# Substitutions in a nanobody modelled against a DNA polymerase III gamma subunit domain

The target was a DNA polymerase III gamma subunit domain-containing protein from Candidatus Nealsonbacteria bacterium CG23_combo_of_CG06-09_8_20_14_all_36_125.

Target sequence: MELVSKFCDFLCQKKASEAINFLNEITEKGSDLQEFAKILINYLRQALILRLSGLSAKEAENPLITGLTKEEFQKLEKQAFAFTEGELRNILNLFLEAENKMKYSPIPQLPLELAIIESCGIT

Starting nanobody, numbered sequentially along the chain: QVQLVESGGGLVQVGGSLRLSCVVSGSDFSTANVGWYRQAPGKRREMVADIRPLDITYYAGSVKGRFTISRDNAKKTSYLQMNNVKPEDTGVYYCRLEYYGDYWGQGTQVTVSS

Predicted starting complex, target first:
Amino acid sequence: MELVSKFCDFLCQKKASEAINFLNEITEKGSDLQEFAKILINYLRQALILRLSGLSAKEAENPLITGLTKEEFQKLEKQAFAFTEGELRNILNLFLEAENKMKYSPIPQLPLELAIIESCGIT
Amino acid sequence: QVQLVESGGGLVQVGGSLRLSCVVSGSDFSTANVGWYRQAPGKRREMVADIRPLDITYYAGSVKGRFTISRDNAKKTSYLQMNNVKPEDTGVYYCRLEYYGDYWGQGTQVTVSS
Repeated sequence: MELVSKFCDFLCQKKASEAINFLNEITEKGSDLQEFAKILINYLRQALILRLSGLSAKEAENPLITGLTKEEFQKLEKQAFAFTEGELRNILNLFLEAENKMKYSPIPQLPLELAIIESCGIT
Repeated sequence: QVQLVESGGGLVQVGGSLRLSCVVSGSDFSTANVGWYRQAPGKRREMVADIRPLDITYYAGSVKGRFTISRDNAKKTSYLQMNNVKPEDTGVYYCRLEYYGDYWGQGTQVTVSS
């Protein structure tokens, strides 16, 4: 959760180089990139749910947004509103596609790197 | 009840500067998206600048480098600093807050004269 939240800050800020460097750092420290991608996808899904929900979904009883402390929810909320709804949908689709491609990539991190570049608006 | 009150509009000379303010009440401010939009007569309302959580900013190409959006979370206030204004900057400027819905102010007139 903490690694994914920090990574999401780089996406919010359109800091592609920093996000790519962060992936390399966590890989060097032994993190499983496939598991990281799955956790990130769930995190981005929760952010999108917040953007689609009314004020009642902001309350802690939203069944689609569970398992977050008050502090974690506040961070997720700020990150969700750092994107438009359309940007979040596009970013989520990019990382879904990247996760699917990772096991067939000759460079395992490359699908994630390309998703970072596209999510940050560098084509 | 969310309320947005713009101020600071008026007459400004070409090349001059003007600072617009938008005071927000009745909503969380620091987590919201706050934007400035403008509408000239006969034209559609267009985005000028946007400031999001984490102080992430976006600008229309026509104002980039000349206008600066900022906010003061303690005062629940957004500012639009307009420098080196041009005749095409003339219009009604609207503050927008997006936080689980869209809220708009009444607008403030900016007129750029030679």

All structures and binding changes described here were computational predictions rather than experimental observations.

## 1. T31L, N33T and I56V

Together, T31L, N33T and I56V were predicted to weaken binding greatly relative to the starting design, the initial reference. In the binder, T31 had rested against target E77 and K78, N33 had hydrogen-bonded to the target's F81 backbone, and I56 had met target C12 and Q13. The variant could not be placed reliably, leaving the cause unresolved.

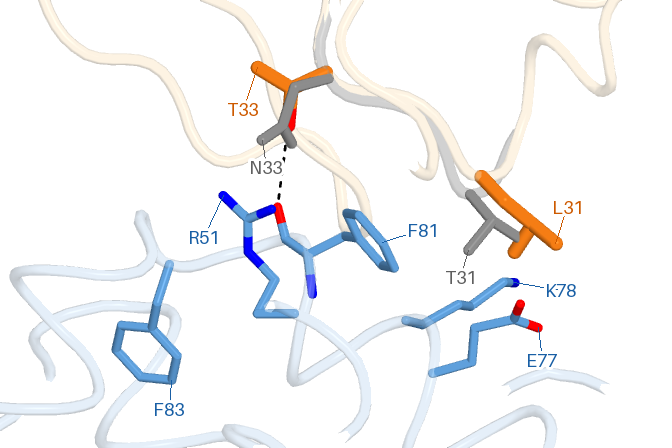
T31L and N33T near target E77, K78 and F81, with old side chains gray, new ones orange and target residues blue. Here and below, any dashes link polar atoms that lie close in one sampled model; the text follows the consensus of the predictions, so the two can differ.

## 2. L54Y and Y58H

Predicted affinity increased with L54Y and Y58H, and this variant became the reference. In CDR2, L54 had contacted only target C12, whereas tyrosine lay against D9, C12, Q13, K78, Q79 and A82 and hydrogen-bonded to D9. Binder Y58 had grazed target K14 and E87, and histidine made no lasting contact. The broad ring and polar tip of Y54 plausibly explained the gain, although neither substitution was tested alone.

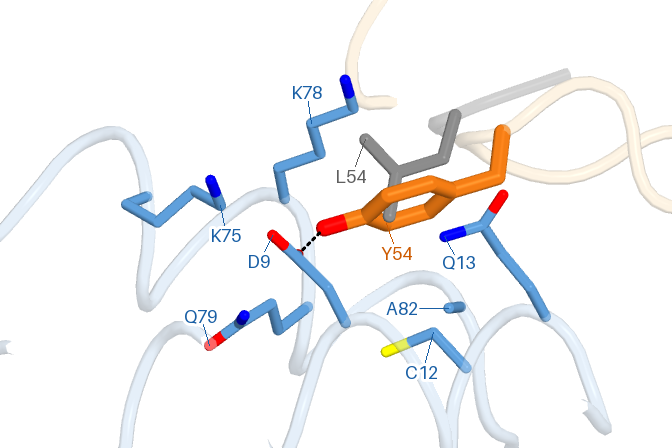
L54Y among target D9, C12, Q13, K78, Q79 and A82.

## 3. Y99V and Y100V

The CDR3 pair Y99V and Y100V was expected to reduce affinity sharply. Both binder tyrosines had hydrogen-bonded to target E77 and lain against F81, with Y100 also reaching L50, G54, L55 and K58. V99 scarcely reached the target, while V100 kept only L55 and E77, bonding to the latter through its backbone. Valine was probably too short to cover this surface.

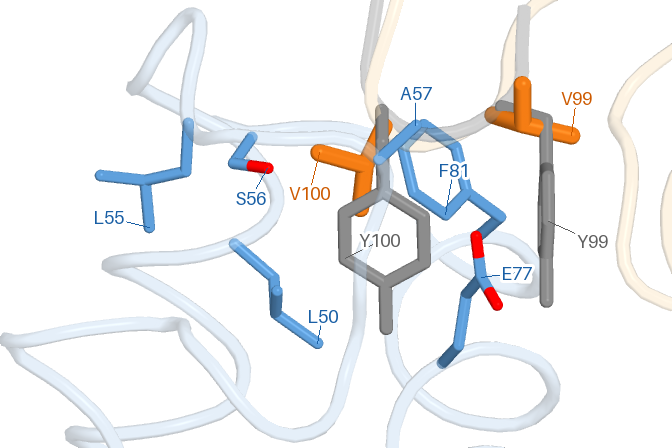
Y99V and Y100V near target L55, E77 and F81, with the old binder superimposed on the new pose.

## 4. Y54G and Y99W

Combining Y54G with Y99W was predicted to diminish binding severely. Glycine removed the binder ring lying between target C12 and K78, and tryptophan lacked the hydroxyl with which binder Y99 could bond to target K58 and E77. Either might have mattered, but no dependable pose emerged.

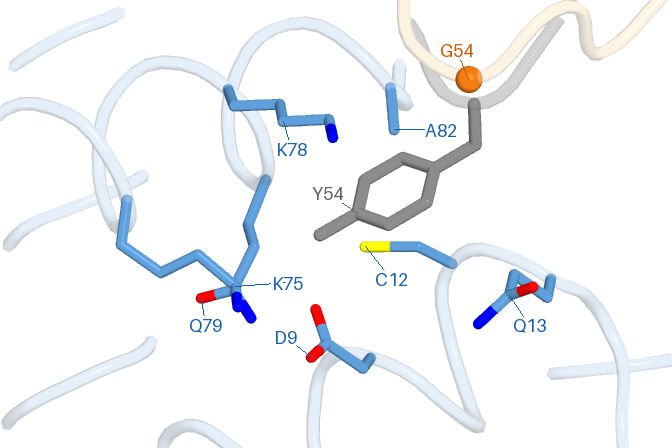
Y54G near target D9, C12 and K78, with the variant superimposed on the earlier pose.

## 5. Y54S, E98D and Y99F

A large decrease in predicted affinity followed Y54S, E98D and Y99F. These substitutions removed the ring of binder Y54, shortened the acid paired with target R51, and deleted the Y99 hydroxyl. The pose was too uncertain to apportion the loss.

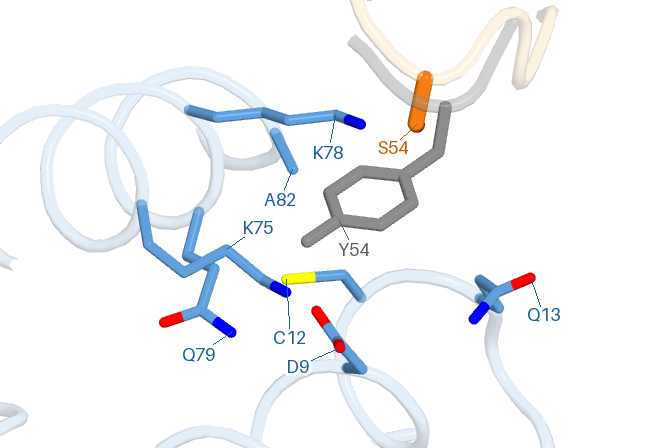
Y54S near target D9, Q13 and A82, with the variant superimposed on the earlier pose.

## 6. Y100P

On its own, Y100P was predicted to weaken binding greatly. Proline touched only target S56, giving up the tyrosine's hydrogen bond to E77 and its packing from L50 to F81. Binder N33 also lost its bond to the target's F81 backbone. The aromatic side chain thus appeared important, though proline may also have distorted the loop.

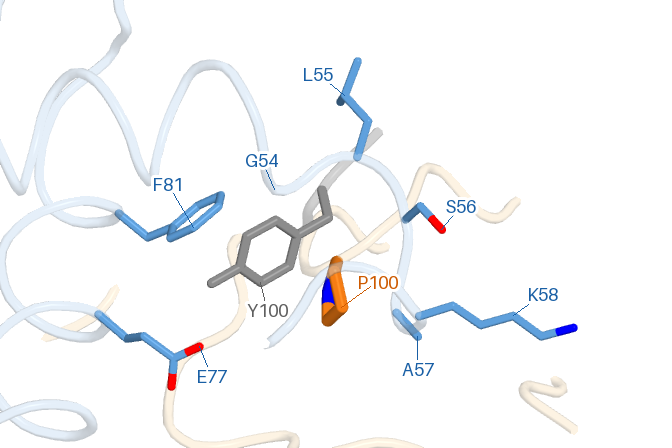
Y100P near target L55, S56, E77 and F81.

## 7. D28Q, T31W and R52E

Predicted affinity fell steeply with D28Q, T31W and R52E, and no reliable pose was found. Binder D28 and R52 had formed salt bridges with target K58 and E87, respectively, which neither replacement could reproduce. Charge reversal near E87 may have been repulsive, and tryptophan may have crowded the site of binder T31 beside target E77 and F81.

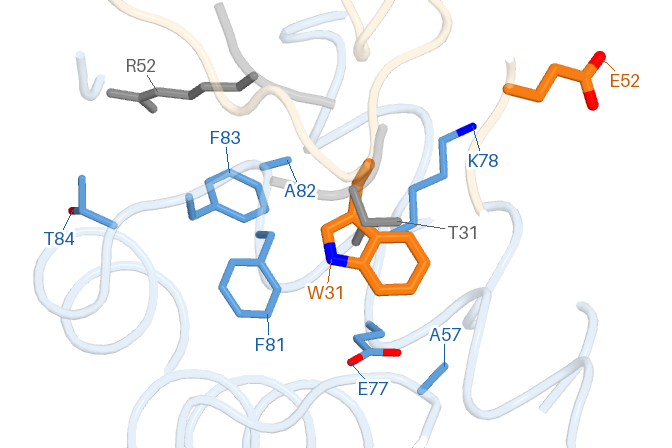
T31W and R52E near target E77, F81, A82 and T84.

## 8. E98D

E98D left predicted affinity essentially unchanged and was not retained. Aspartate kept the salt bridge to target R51 but lost contact with F81, while binder H58 gained hydrogen bonds to target K14 and the T123 backbone. Either acid apparently served as a partner for R51.

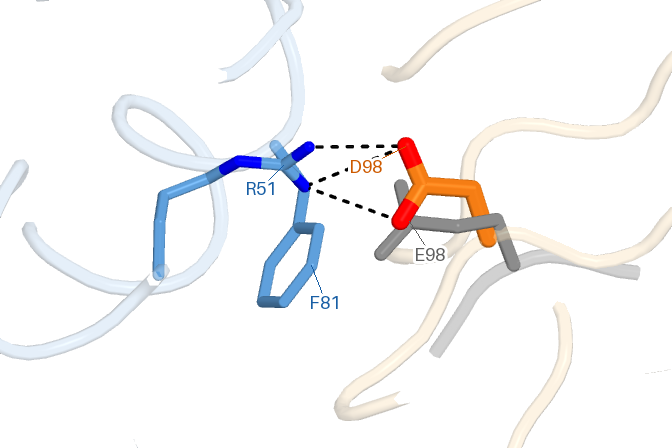
E98D beside target R51 and F81.

## 9. D55G

D55G was expected to enhance affinity and gave the new reference. Neither residue at this CDR2 position held a steady target contact, so the effect was probably indirect. Glycine may have let the loop settle, as binder P53 gained contact with target A82 and binder I56 with Q13. Binder N33, however, lost its backbone partner at target F81, and binder D28 approached the similarly charged E77.

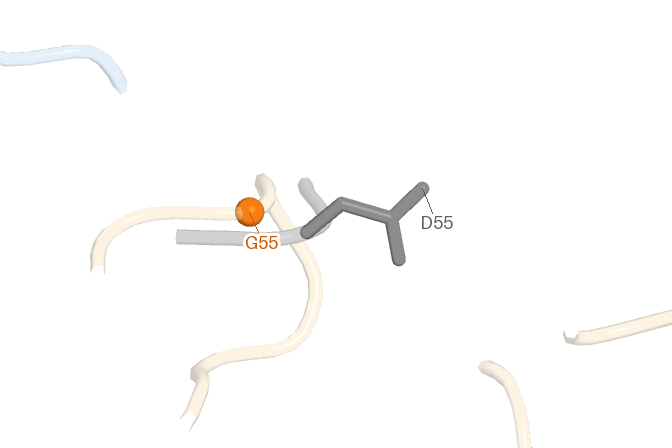
D55G, with no target residue close enough to be drawn.

## 10. I56L

Predicted affinity decreased with I56L. Leucine met target Q13 and K14 just as isoleucine had, so the contacts did not explain the loss. A side chain branched nearer the backbone may have suited the loop better.

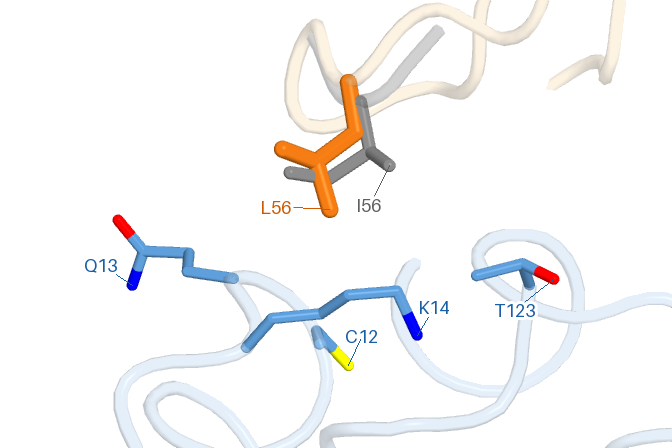
I56L near target Q13 and K14.

## 11. P53I

P53I was predicted to diminish binding substantially. Isoleucine retained target K78 and F81 but lost A82, against which binder R52 also ceased to pack. Proline's compact, rigid ring probably held CDR2 in a shape matching this target helix.

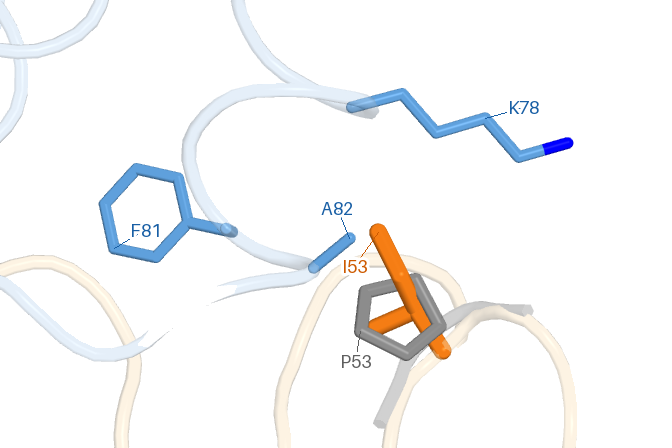
P53I against target K78, F81 and A82.

## 12. N33D, I56Q and H58D

N33D, I56Q and H58D were together expected to reduce affinity greatly. Neither aspartate engaged the target, whereas binder N33 had brushed F81 and binder H58 had, in this reference, hydrogen-bonded to the T123 backbone. Glutamine traded the packing of I56 against target Q13 and K14 for glancing contact with C12 and Q13. Any of these losses could have contributed.

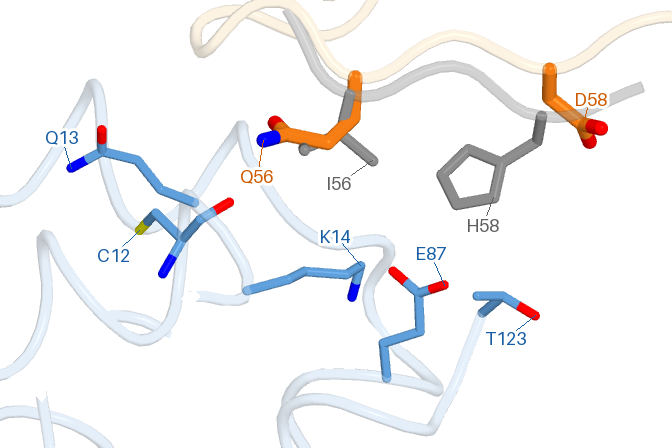
I56Q and H58D near target Q13, K14, E87 and T123.

## 13. Y54N and I56M

With Y54N and I56M, predicted affinity dropped sharply and the pose became unreliable. Asparagine could hardly span the target surface that binder Y54 had covered, and methionine put a flexible chain where I56 had met target Q13 and K14. Their separate effects remained unknown.

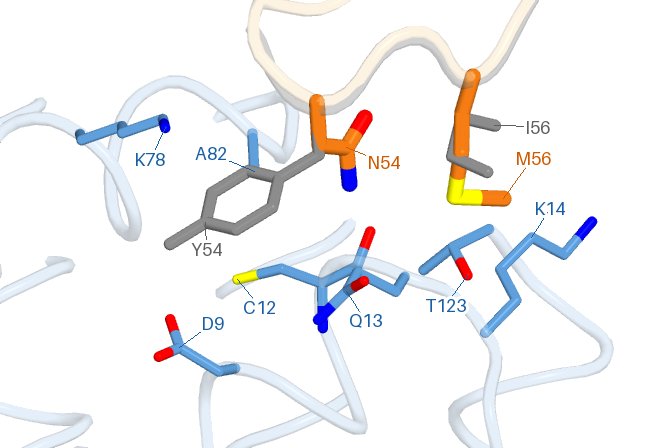
Y54N and I56M near target D9, Q13 and K14, with the variant superimposed on the earlier pose.

## 14. R52S

The single substitution R52S was predicted to weaken binding greatly. Arginine had formed a salt bridge with target E87, lain against A82 and hydrogen-bonded to the A82 backbone. Serine only grazed A82, suggesting that this site needed both reach and positive charge.

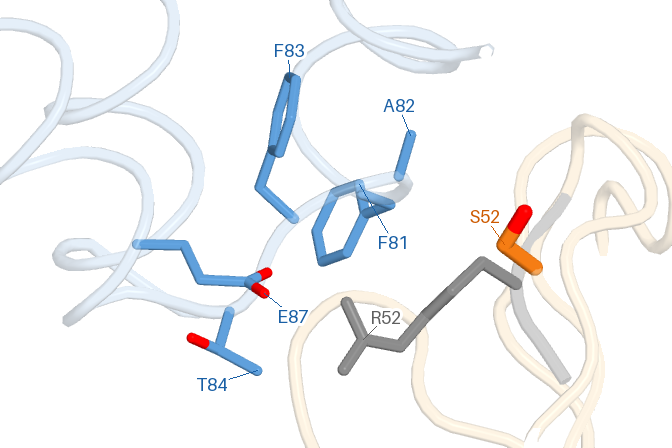
R52S near target A82 and E87.

## 15. Y99H

Y99H was expected to reduce affinity. Histidine stayed against target F81 but lost the tyrosine's contact with K58 and its packing and hydrogen bond with E77. The smaller ring presumably could not serve both the aromatic and the acidic neighbour.

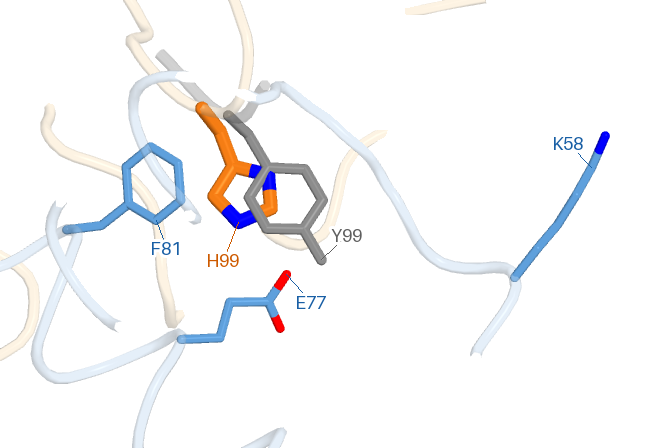
Y99H near target K58, E77 and F81.

## 16. I56R, E98D and Y99F

Predicted affinity declined with I56R, E98D and Y99F. Binder R56 still met target Q13 and K14, and D98 still paired with R51. Binder F99 lay against target E77 and F81 but lost K58 and the E77 hydrogen bond. Since E98D had earlier been neutral, the missing hydroxyl or the positive charge beside K14 seemed likelier causes.

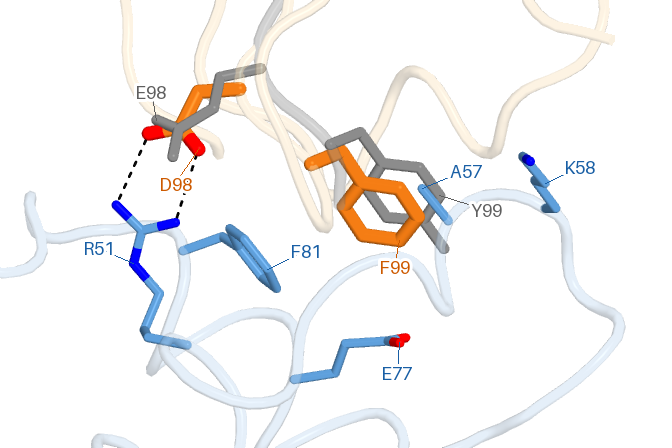
Y99F and E98D near target R51, K58, E77 and F81.

## 17. Y54R

Y54R was predicted to diminish binding. The binder adopted a different pose, in which arginine made no persistent target contact. Although arginine could in principle pair with target D9, it apparently could not replace the tyrosine ring among C12, Q13, K78, Q79 and A82.

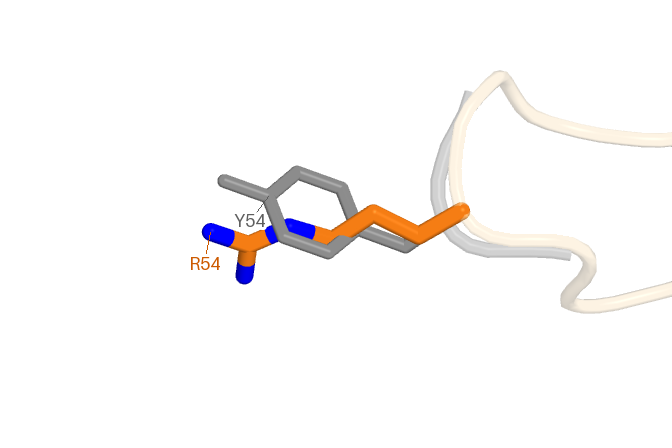
Y54R with the old binder superimposed on the new pose and no target residue close enough to be drawn.

## 18. N33I, I56V and E98D

N33I, I56V and E98D were predicted to boost binding and were carried into the reference. Where binder N33 had only brushed target F81, isoleucine lay against F81 and T84. Binder V56 preserved contact with target Q13 and K14, and D98 kept the R51 salt bridge. Added nonpolar packing in CDR1 was a plausible explanation, but N33I was never tested alone.

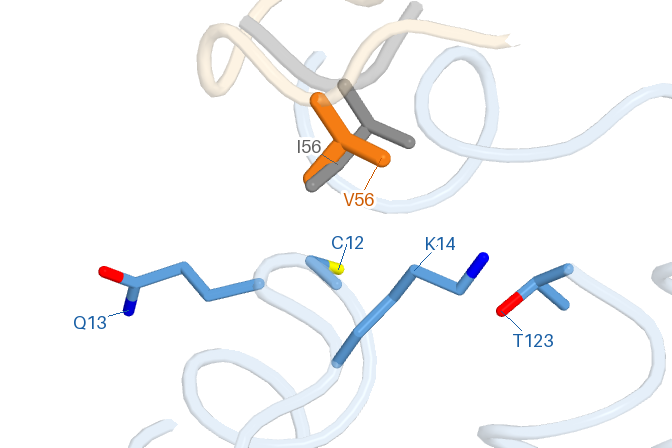
I56V near target Q13 and K14.

## 19. T31I and Y54S

T31I with Y54S produced a large decrease in predicted affinity. Binder I31 packed against target E77 and F81, where threonine had only skimmed K78 and F81. Serine, however, lost every steady contact of Y54, and binder R52, P53 and V56 each lost some packing. The weakened CDR2 contact probably outweighed any benefit at position 31.

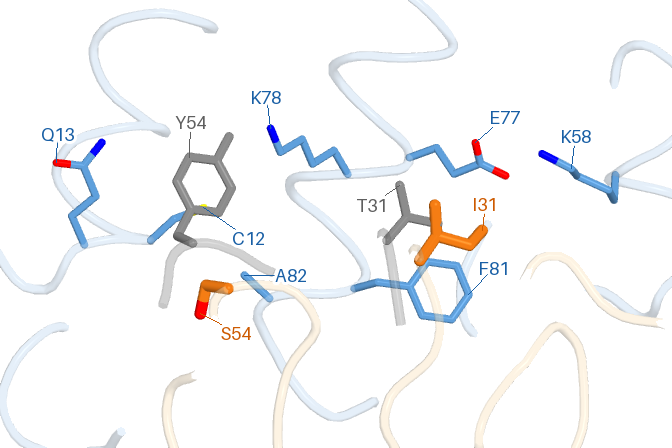
Y54S and T31I near target C12, Q13, E77 and F81.

## The final design and the target's preferences

The best design came from trial 18 and carried N33I, L54Y, D55G, I56V, Y58H and E98D. Its interface was modelled with confidence, and its predicted affinity was far above that of the start.

Final sequence: QVQLVESGGGLVQVGGSLRLSCVVSGSDFSTAIVGWYRQAPGKRREMVADIRPYGVTHYAGSVKGRFTISRDNAKKTSYLQMNNVKPEDTGVYYCRLDYYGDYWGQGTQVTVSS

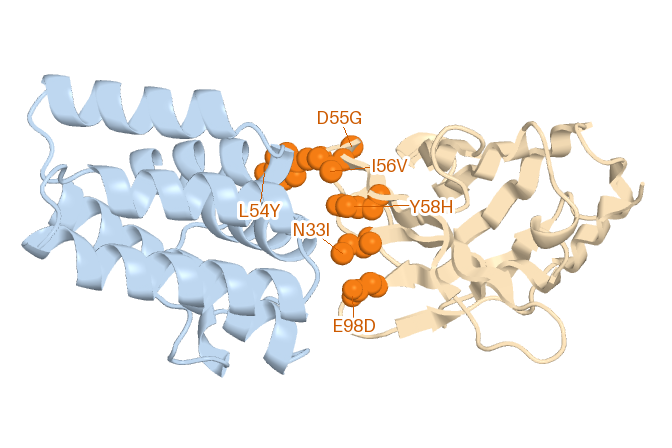
The final complex, with the target pale blue, the binder pale orange and side chains differing from the start as orange spheres.

In CDR2, the predictions favored tyrosine at binder position 54 for the surface around target D9, C12 and K78, arginine at 52 for E87 and the A82 backbone, and proline at 53. Glycine was preferred to aspartate at 55. The best designs had isoleucine or valine at 56, beside target Q13 and K14, and histidine at 58, beside T123.

In CDR3, they favored tyrosines at 99 and 100, each covering target F81 and hydrogen-bonding to E77, while either acid at 98 satisfied R51. Nonpolar isoleucine at binder position 33, against target F81 and T84, had more tentative support.

Every variant that replaced binder R52, P53, Y54, Y99 or Y100 was predicted to bind more weakly. The predictions therefore argued against shortening these side chains, removing their polar ends or exchanging the proline, and also against leucine at 56.